Antibody Fv variants against YcfA

The target was YcfA, a predicted RNA-binding protein of the HicA-like mRNA interferase family from Alphaproteobacteria.

Target sequence: MLTSSREIIRRLEREGWTLVRVTGSHHVFKNPASGNTLVVPHPKKDLGKGLVRAIYKGAGWNPD

Starting Fv, with heavy (HC) and light (LC) chains each numbered sequentially: VH: EVQLVQSGAEVKKPGSSVKVSCKASGGTADIISYSWVRQAPGQGLEWMGVIKLYNGDTNYAQKFQGRVTITADESTSTAYMELSSLRSEDTAVYYCAREEFLVVGGAVGGYWGQGTLVTVSS VL: NFMLTQPHSVSESPGKTVTISCTRSSGSIGIYAVQWYQQRPGSAPTTVIYDNTKRQSGVPDRFSGSIDSSSNSASLTISGLKTEDEADYYCQSSDSSDNSYVFGGGTKLTVL

A model of the two together, with the target as the first chain:
Amino acid sequence: MLTSSREIIRRLEREGWTLVRVTGSHHVFKNPASGNTLVVPHPKKDLGKGLVRAIYKGAGWNPD
Amino acid sequence: EVQLVQSGAEVKKPGSSVKVSCKASGGTADIISYSWVRQAPGQGLEWMGVIKLYNGDTNYAQKFQGRVTITADESTSTAYMELSSLRSEDTAVYYCAREEFLVVGGAVGGYWGQGTLVTVSS
Amino acid sequence: NFMLTQPHSVSESPGKTVTISCTRSSGSIGIYAVQWYQQRPGSAPTTVIYDNTKRQSGVPDRFSGSIDSSSNSASLTISGLKTEDEADYYCQSSDSSDNSYVFGGGTKLTVL
């Protein structure tokens, strides 16, 4: 699993997700095909495993 | 619903420190942050800083950098703000504010504590 | 660094509609989410609108938020004004990924 928010965001953008909002450091992405919304924090440190798993599930990614 | 209950009013002397607590009940969001906001008598809202619970990251307004420390204790669902080197200009009501997000679904809303009056008098 | 500019005061009669503006000095209002808070005299602020247009639970649907990208502004619209709506209203937004938060100067709403 990617644990860097920068790498997660890069993958989302490659897969067609677009940034639609920023609140504080939280990046809100929308998939224009599905209409789904996904929040990715952009912290100074790596994201924790639990948060990364939630992002993977929301993006439809396999965690391995 | 989330409720935020803050510690009671304080009277402080110049040069001392104050630590205000903010205890949360309820809430099940994925991503939680606490901001501290103050309001001097007859004035508007002034942001002091934020803590993000998922990794403990903090950010402080430049005006307060070096004087403010924001912390959280997740075991007690309590956020804290400590302001040092108090001056009479620090007399204000201090509020905690909590923002909640779901990883899937986005922003859920925000909640405010009742406020804590801190009076700095010589 | 940016500012949010609000009118100092607005007034309107009961039953009418008022709009409170919030103009962002730099950065796109369409990307950086705007919150709106109500503060009645002697009380803590409460959230009215979050994420530009979403009403906090318990807020009547006569409160609405909107964004105008061409003027780089947000608006809080209150229809069917009631005397209980008399309060100070603050907009708030953030700057970039550094987590800086900025409040507007506040707007005093008088219901005459």

All structures and binding effects described here were predicted by computation, not measured in a laboratory.

Design 1. HC Gly105 was mutated to Leu. The glycine had made a backbone-to-backbone hydrogen bond with target Thr37. The mutation was predicted to hurt binding severely, and the starting Fv remained the parent sequence. No reliable bound structure emerged, possibly because a backbone lying so close to the target strand left no room for a leucine side chain.

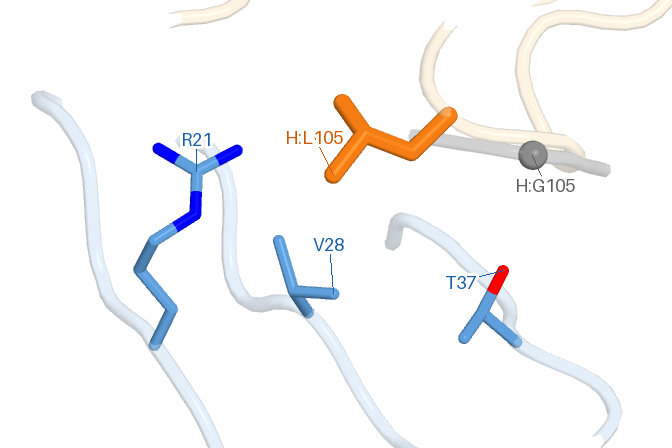
HC Gly105 to Leu, with the old residue in gray, the new one in orange, and target Arg21, Val28 and Thr37 in blue. In every panel, a dashed line is a polar contact in that particular model; the text counts only contacts that most of the models share.

Design 2. HC Asn55 to Asp was combined with LC Ile31 to Leu. The asparagine had only grazed target Pro43, Lys45 and Asp46, while the isoleucine had packed against target Val22 and paired with its backbone. With both mutations in place, the binder outperformed the parent sequence in the model, and both were carried forward. HC Asp55 formed a salt bridge with target Lys44. LC Leu31 kept the Val22 contacts and also reached target Leu19 and Arg21, although LC Asp51 stopped packing against that arginine. Charge pairing, broader nonpolar contact or both could have explained the gain.

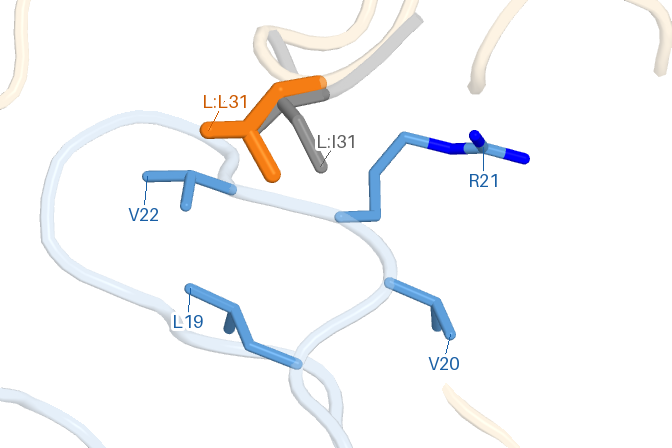
LC Ile31 to Leu beside target Leu19, Val20, Arg21 and Val22.

Design 3. HC Leu102 to Phe was paired with HC Val104 to Lys. The leucine had lightly touched target Val39, and the valine had brushed target Thr37, Leu38 and Gly58. This binder was expected to bind far worse and was dropped. It could not be placed on the target with confidence. Extra bulk or a new charge may have disturbed this stretch of CDR-H3, but neither mutation could be blamed individually.

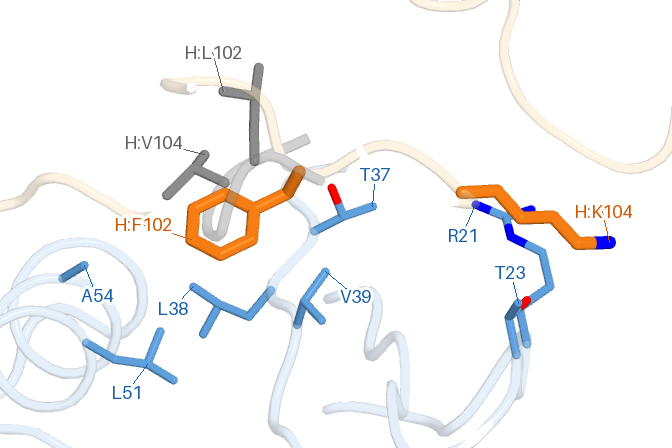
HC Leu102 to Phe and Val104 to Lys, with target residues including Thr37, Leu38, Val39 and Ala54.

Design 4. LC Asn52, which had packed against target Arg21, was mutated to Asp. Applied to the parent sequence, the mutation disfavored predicted binding and was not kept. The aspartate did form a salt bridge with Arg21, so the contacts alone did not explain the loss. LC Asp51 already offered a negative charge here, and a second acid beside it may have cost more in repulsion and lost hydration than it returned.

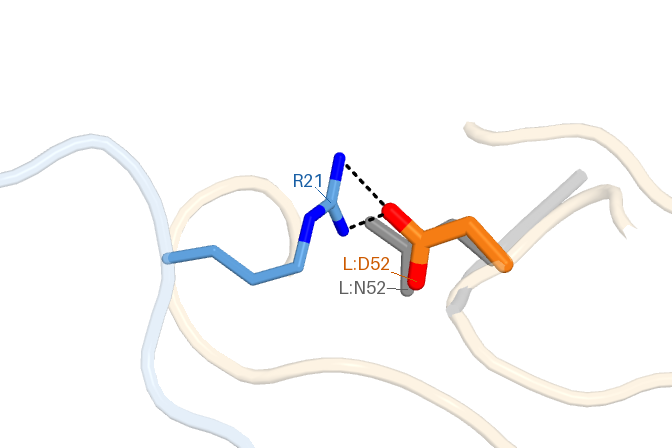
LC Asn52 to Asp beside target Arg21.

Design 5. HC Val103 was mutated to Phe. The valine had paired its backbone with target Val39 and rested its side chain against Ala54 and Ile55 of a target helix. In this model, the mutation appeared to leave the binder much worse at binding, so valine stayed. No dependable complex was obtained, which suggested that the space between strand and helix was too tight for an aromatic ring.

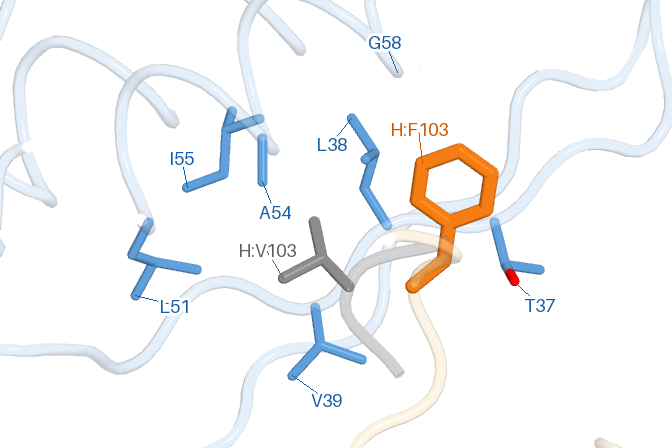
HC Val103 to Phe, with target residues including Val39, Leu51, Ala54 and Ile55.

Design 6. HC Phe101 to Asn was made together with LC Ser94 to Leu. The phenylalanine had lain against target Thr23 and His26, and the serine had hydrogen-bonded to the backbone of target Gly24. The pair hurt computed binding badly and was discarded. The bound arrangement became uncertain. Removing an aromatic surface and a hydroxyl probably weakened the hold around one target turn, though their separate shares were unknown.

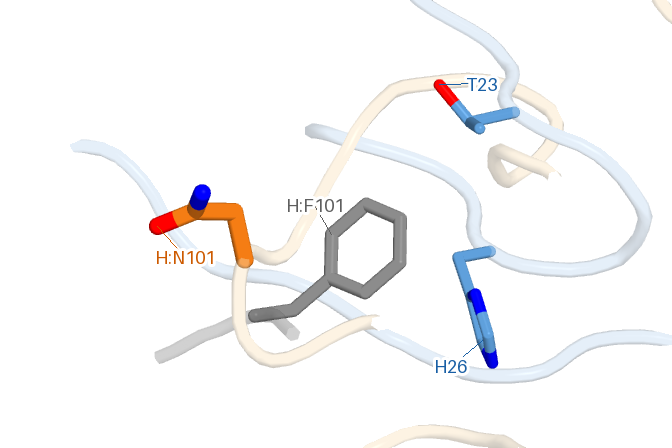
HC Phe101 to Asn, laid onto the parent sequence's pose, with target Thr23 and His26.

Design 7. HC Ser33, previously in faint contact with target His26, was mutated to Asp. With this change, the binder was predicted to outperform the parent sequence and replaced it. The aspartate packed against His26 and hydrogen-bonded to it. A carboxylate reaches farther than a serine hydroxyl and readily accepts a bond from a histidine ring NH, which likely accounted for the improvement.

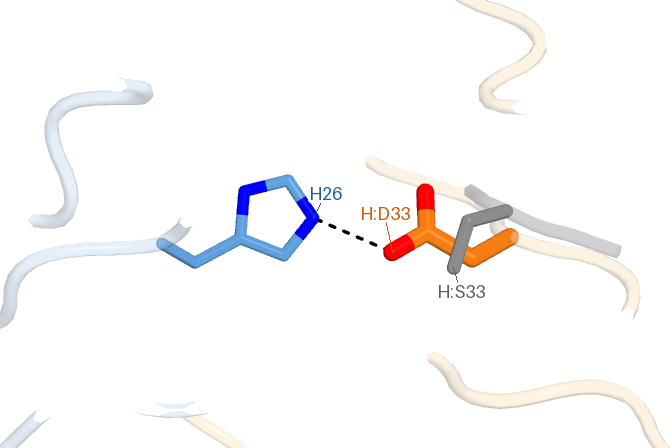
HC Ser33 to Asp beside target His26.

Design 8. HC Gly105 was mutated to Pro. The glycine backbone had hydrogen-bonded with target Thr37, including to its main chain. The calculation pointed to far worse binding, and glycine was retained. Proline kept some hydrogen bonding to Thr37 but lost the main-chain pairing, and LC Asn52 no longer packed against target Arg21. Proline lacks a backbone NH and restricts backbone angles, so it probably could not follow the target strand as glycine had.

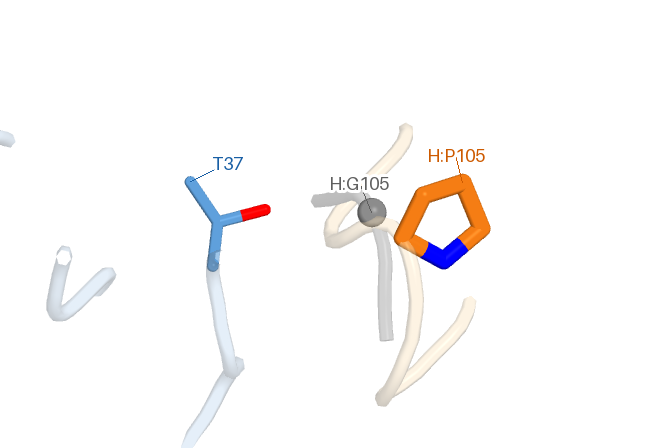
HC Gly105 to Pro beside target Thr37.

Design 9. HC Leu102 to Trp was combined with HC Gly105 to Pro. The leucine had skimmed target Val39, and the glycine had paired with target Thr37. Applied to the parent sequence, the mutations strongly disfavored modelled binding and were dropped. Tryptophan still only skimmed Val39. The losses of design 8 recurred, and HC Ile31 also lost its packing against target His26 and Val39. Proline alone had been enough for a large decline, and tryptophan did not rescue it.

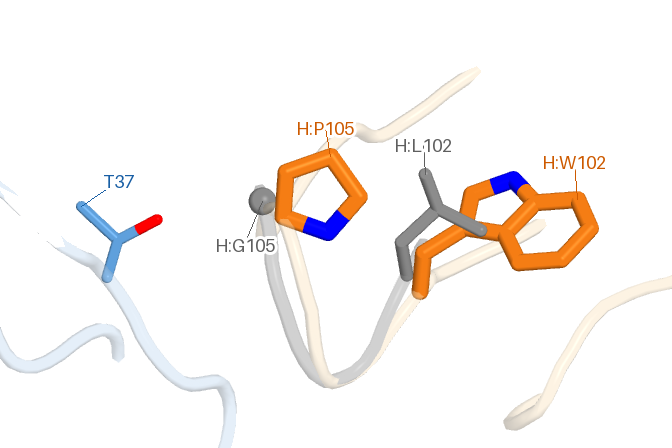
HC Gly105 to Pro and Leu102 to Trp, with target Thr37.

Design 10. HC Val103 to Trp was paired with LC Leu31 to Met. The valine had contacted target Val39, Ala54 and Ile55, and the leucine had contacted target Leu19, Arg21 and Val22. In this model, the binder appeared far worse at binding, and neither mutation was kept. No trustworthy pose was found. Crowding by tryptophan would fit design 5, although methionine might also have contributed.

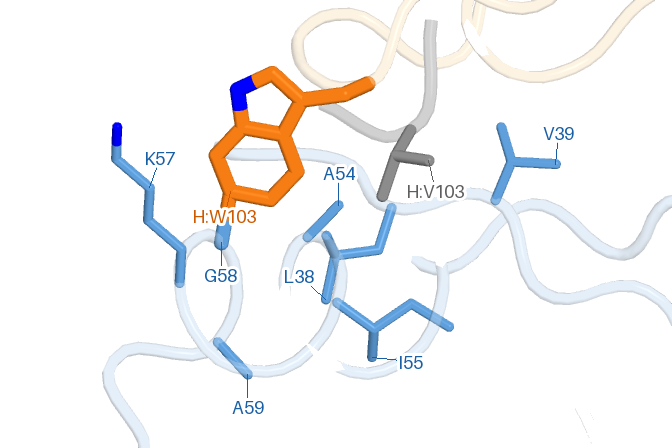
HC Val103 to Trp, with target residues including Leu38, Val39, Ala54 and Ile55.

Design 11. LC Ser94, which had hydrogen-bonded to the backbone of target Gly24, was mutated to Ile. This was predicted to hurt binding, so serine stayed. Isoleucine packed against target Val22 and Gly24, and LC Asn99 gained contact with target Ser25, but the serine's hydrogen bond was gone. The added packing apparently did not compensate for depriving a backbone group of its polar partner.

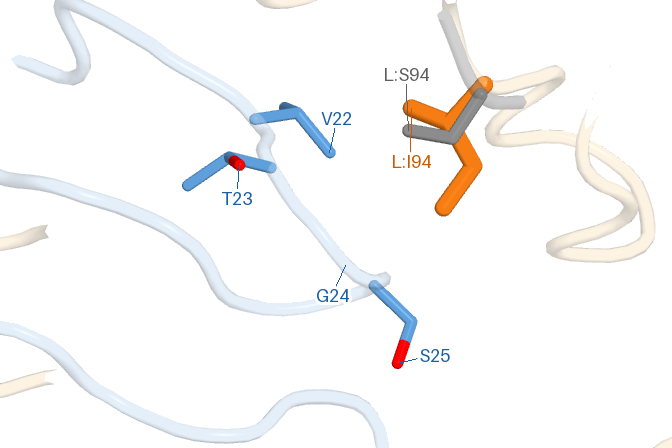
LC Ser94 to Ile beside target Val22, Thr23, Gly24 and Ser25.

Design 12. HC Ala107, which had made no consistent target contact, was mutated to Pro. With proline in place, the binder outperformed the parent sequence in the prediction, and the mutation was carried forward. Proline only brushed target Thr23 and Val28, so direct contact explained little. Its ring may have held CDR-H3 in a shape suited to pairing with the target strand.

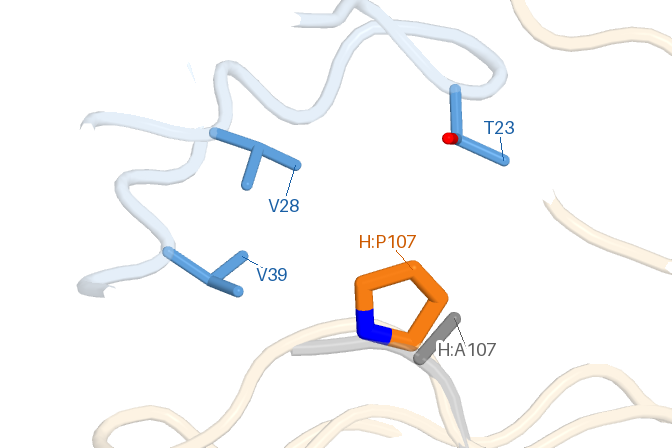
HC Ala107 to Pro, with target Thr23, Val28 and Val39.

Design 13. HC Pro107, in light contact with target Thr23 and Val28, was mutated to Val. The binder was expected to bind worse, and proline was retained. Valine only grazed Thr23. HC Tyr54 gained packing against target Lys44, but HC Gly105 lost its backbone pairing with target Thr37. That loss supported the idea that proline helped by shaping the loop.

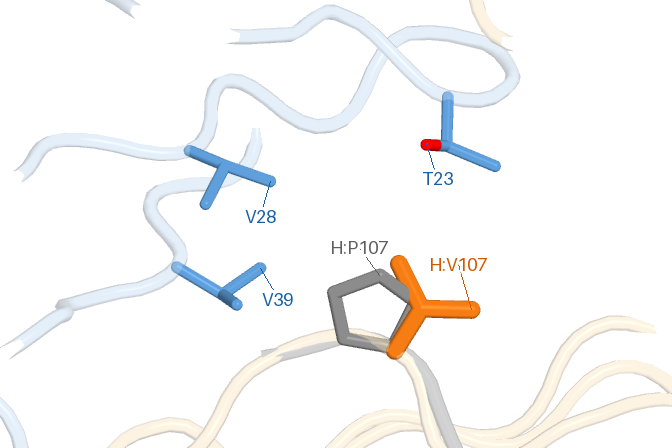
HC Pro107 to Val, with target Thr23, Val28 and Val39.

Design 14. HC Val104 was mutated to Ile. The valine had made only glancing contact with target Thr37, Leu38, Ala54 and Gly58. The mutation was roughly binding-neutral in the model, and the parent sequence stood. Isoleucine packed against target Lys57 and Gly58, so the site seemed to have room for a slightly larger aliphatic side chain without rewarding it.

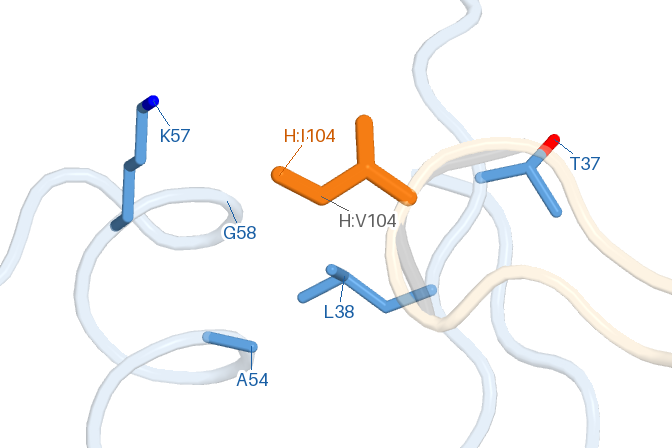
HC Val104 to Ile, with target Thr37, Leu38, Ala54, Lys57 and Gly58.

Design 15. HC Val103, which had paired with target Val39 and packed against target Ala54 and Ile55, was mutated to Leu. In this model, the mutation appeared to leave the binder worse at binding, and it was set aside. Leucine preserved those contacts and reached target Leu51, but HC Ile31 lost its own packing against that residue. Even this modest enlargement seemed to displace a neighbor, consistent with the larger losses in designs carrying Phe or Trp here.

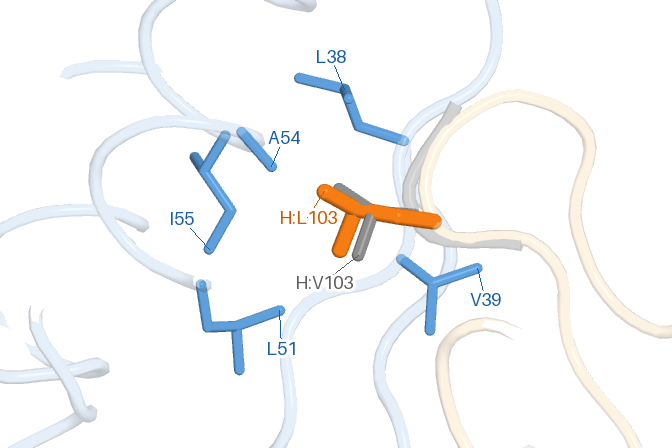
HC Val103 to Leu, with target Leu38, Val39, Leu51, Ala54 and Ile55.

Design 16. HC Leu102, which had scarcely touched target Val39, was mutated to Gly. The mutation hurt predicted binding and was not kept. Contact with Val39 remained marginal, but HC Gly105 lost its backbone pairing with target Thr37. Glycine probably loosened the loop, suggesting that leucine mattered more for supporting CDR-H3 than for touching the target.

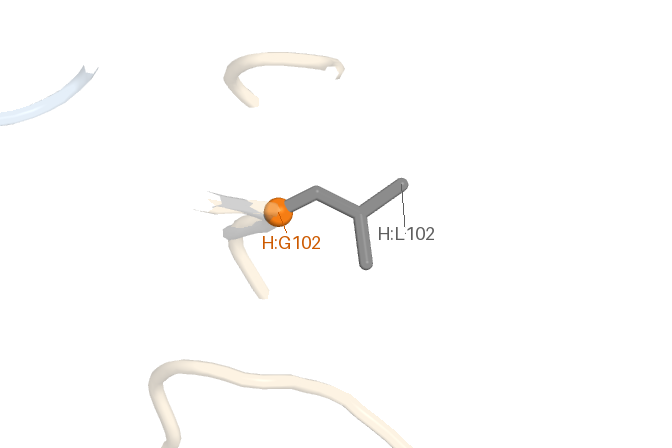
HC Leu102 to Gly, with no target residue close enough to be drawn.

Design 17. LC Leu31 to Ile was combined with LC Asn99 to Arg. The leucine had contacted target Leu19, Arg21 and Val22, while the asparagine had packed against target Ser25 and hydrogen-bonded to its backbone. The binder was expected to bind about as well as the parent sequence, which was retained. Isoleucine kept only the packing and backbone bond with Val22, and arginine found no steady partner. These lost contacts did not explain the tie. It hinted that HC Asp55 had mattered more than LC Leu31 in design 2, but neither was tested alone.

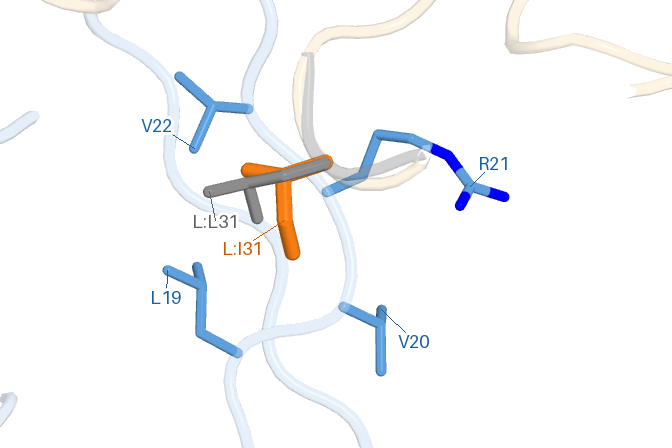
LC Leu31 to Ile beside target Leu19, Val20, Arg21 and Val22.

Design 12 was the best of the series, carrying HC Ser33 to Asp, HC Asn55 to Asp, HC Ala107 to Pro and LC Ile31 to Leu. Its complex was modelled with confidence, and it ranked far above the starting Fv in predicted binding.

Final sequence: VH: EVQLVQSGAEVKKPGSSVKVSCKASGGTADIIDYSWVRQAPGQGLEWMGVIKLYDGDTNYAQKFQGRVTITADESTSTAYMELSSLRSEDTAVYYCAREEFLVVGGPVGGYWGQGTLVTVSS VL: NFMLTQPHSVSESPGKTVTISCTRSSGSIGLYAVQWYQQRPGSAPTTVIYDNTKRQSGVPDRFSGSIDSSSNSASLTISGLKTEDEADYYCQSSDSSDNSYVFGGGTKLTVL

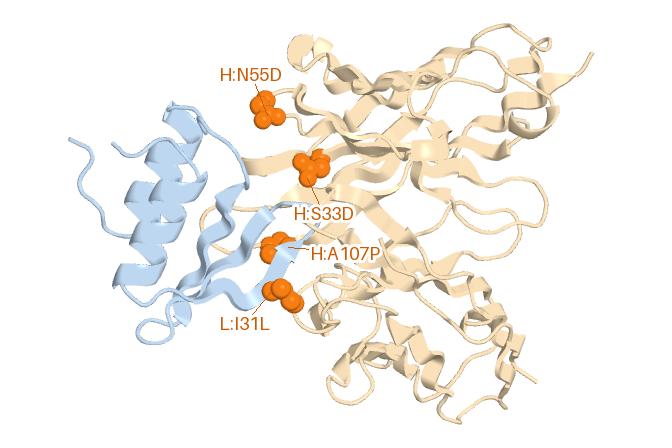
The final complex, with the target in pale blue, the binder in pale orange and side chains that differ from the start as orange spheres.

Against this target, the predictions favored a CDR-H3 that paired its backbone with a target strand, HC Val103 with target Val39 and HC Gly105 with target Thr37. That arrangement did best with a compact nonpolar side chain at HC 103 and none at HC 105. HC Leu102 and Pro107 appeared to support the loop, while HC 104 accepted Val or Ile.

Around the target turn from Thr23 to His26, the favored design offered an acid at HC 33, a small hydrogen-bonding side chain at LC 94 and an aromatic ring at HC 101. It also set HC Asp55 against target Lys44 and an aliphatic LC 31 along target Val22, although the evidence for HC 101, HC 55 and LC 31 came only from paired mutations.

The predictions disfavored enlarging HC 103, placing Leu or Pro at HC 105, giving up HC Leu102 or Pro107, putting a bulky nonpolar residue at LC 94, and adding an acid at LC 52. Extra contacts generally did not pay when they displaced an existing hydrogen bond or a neighbor's packing.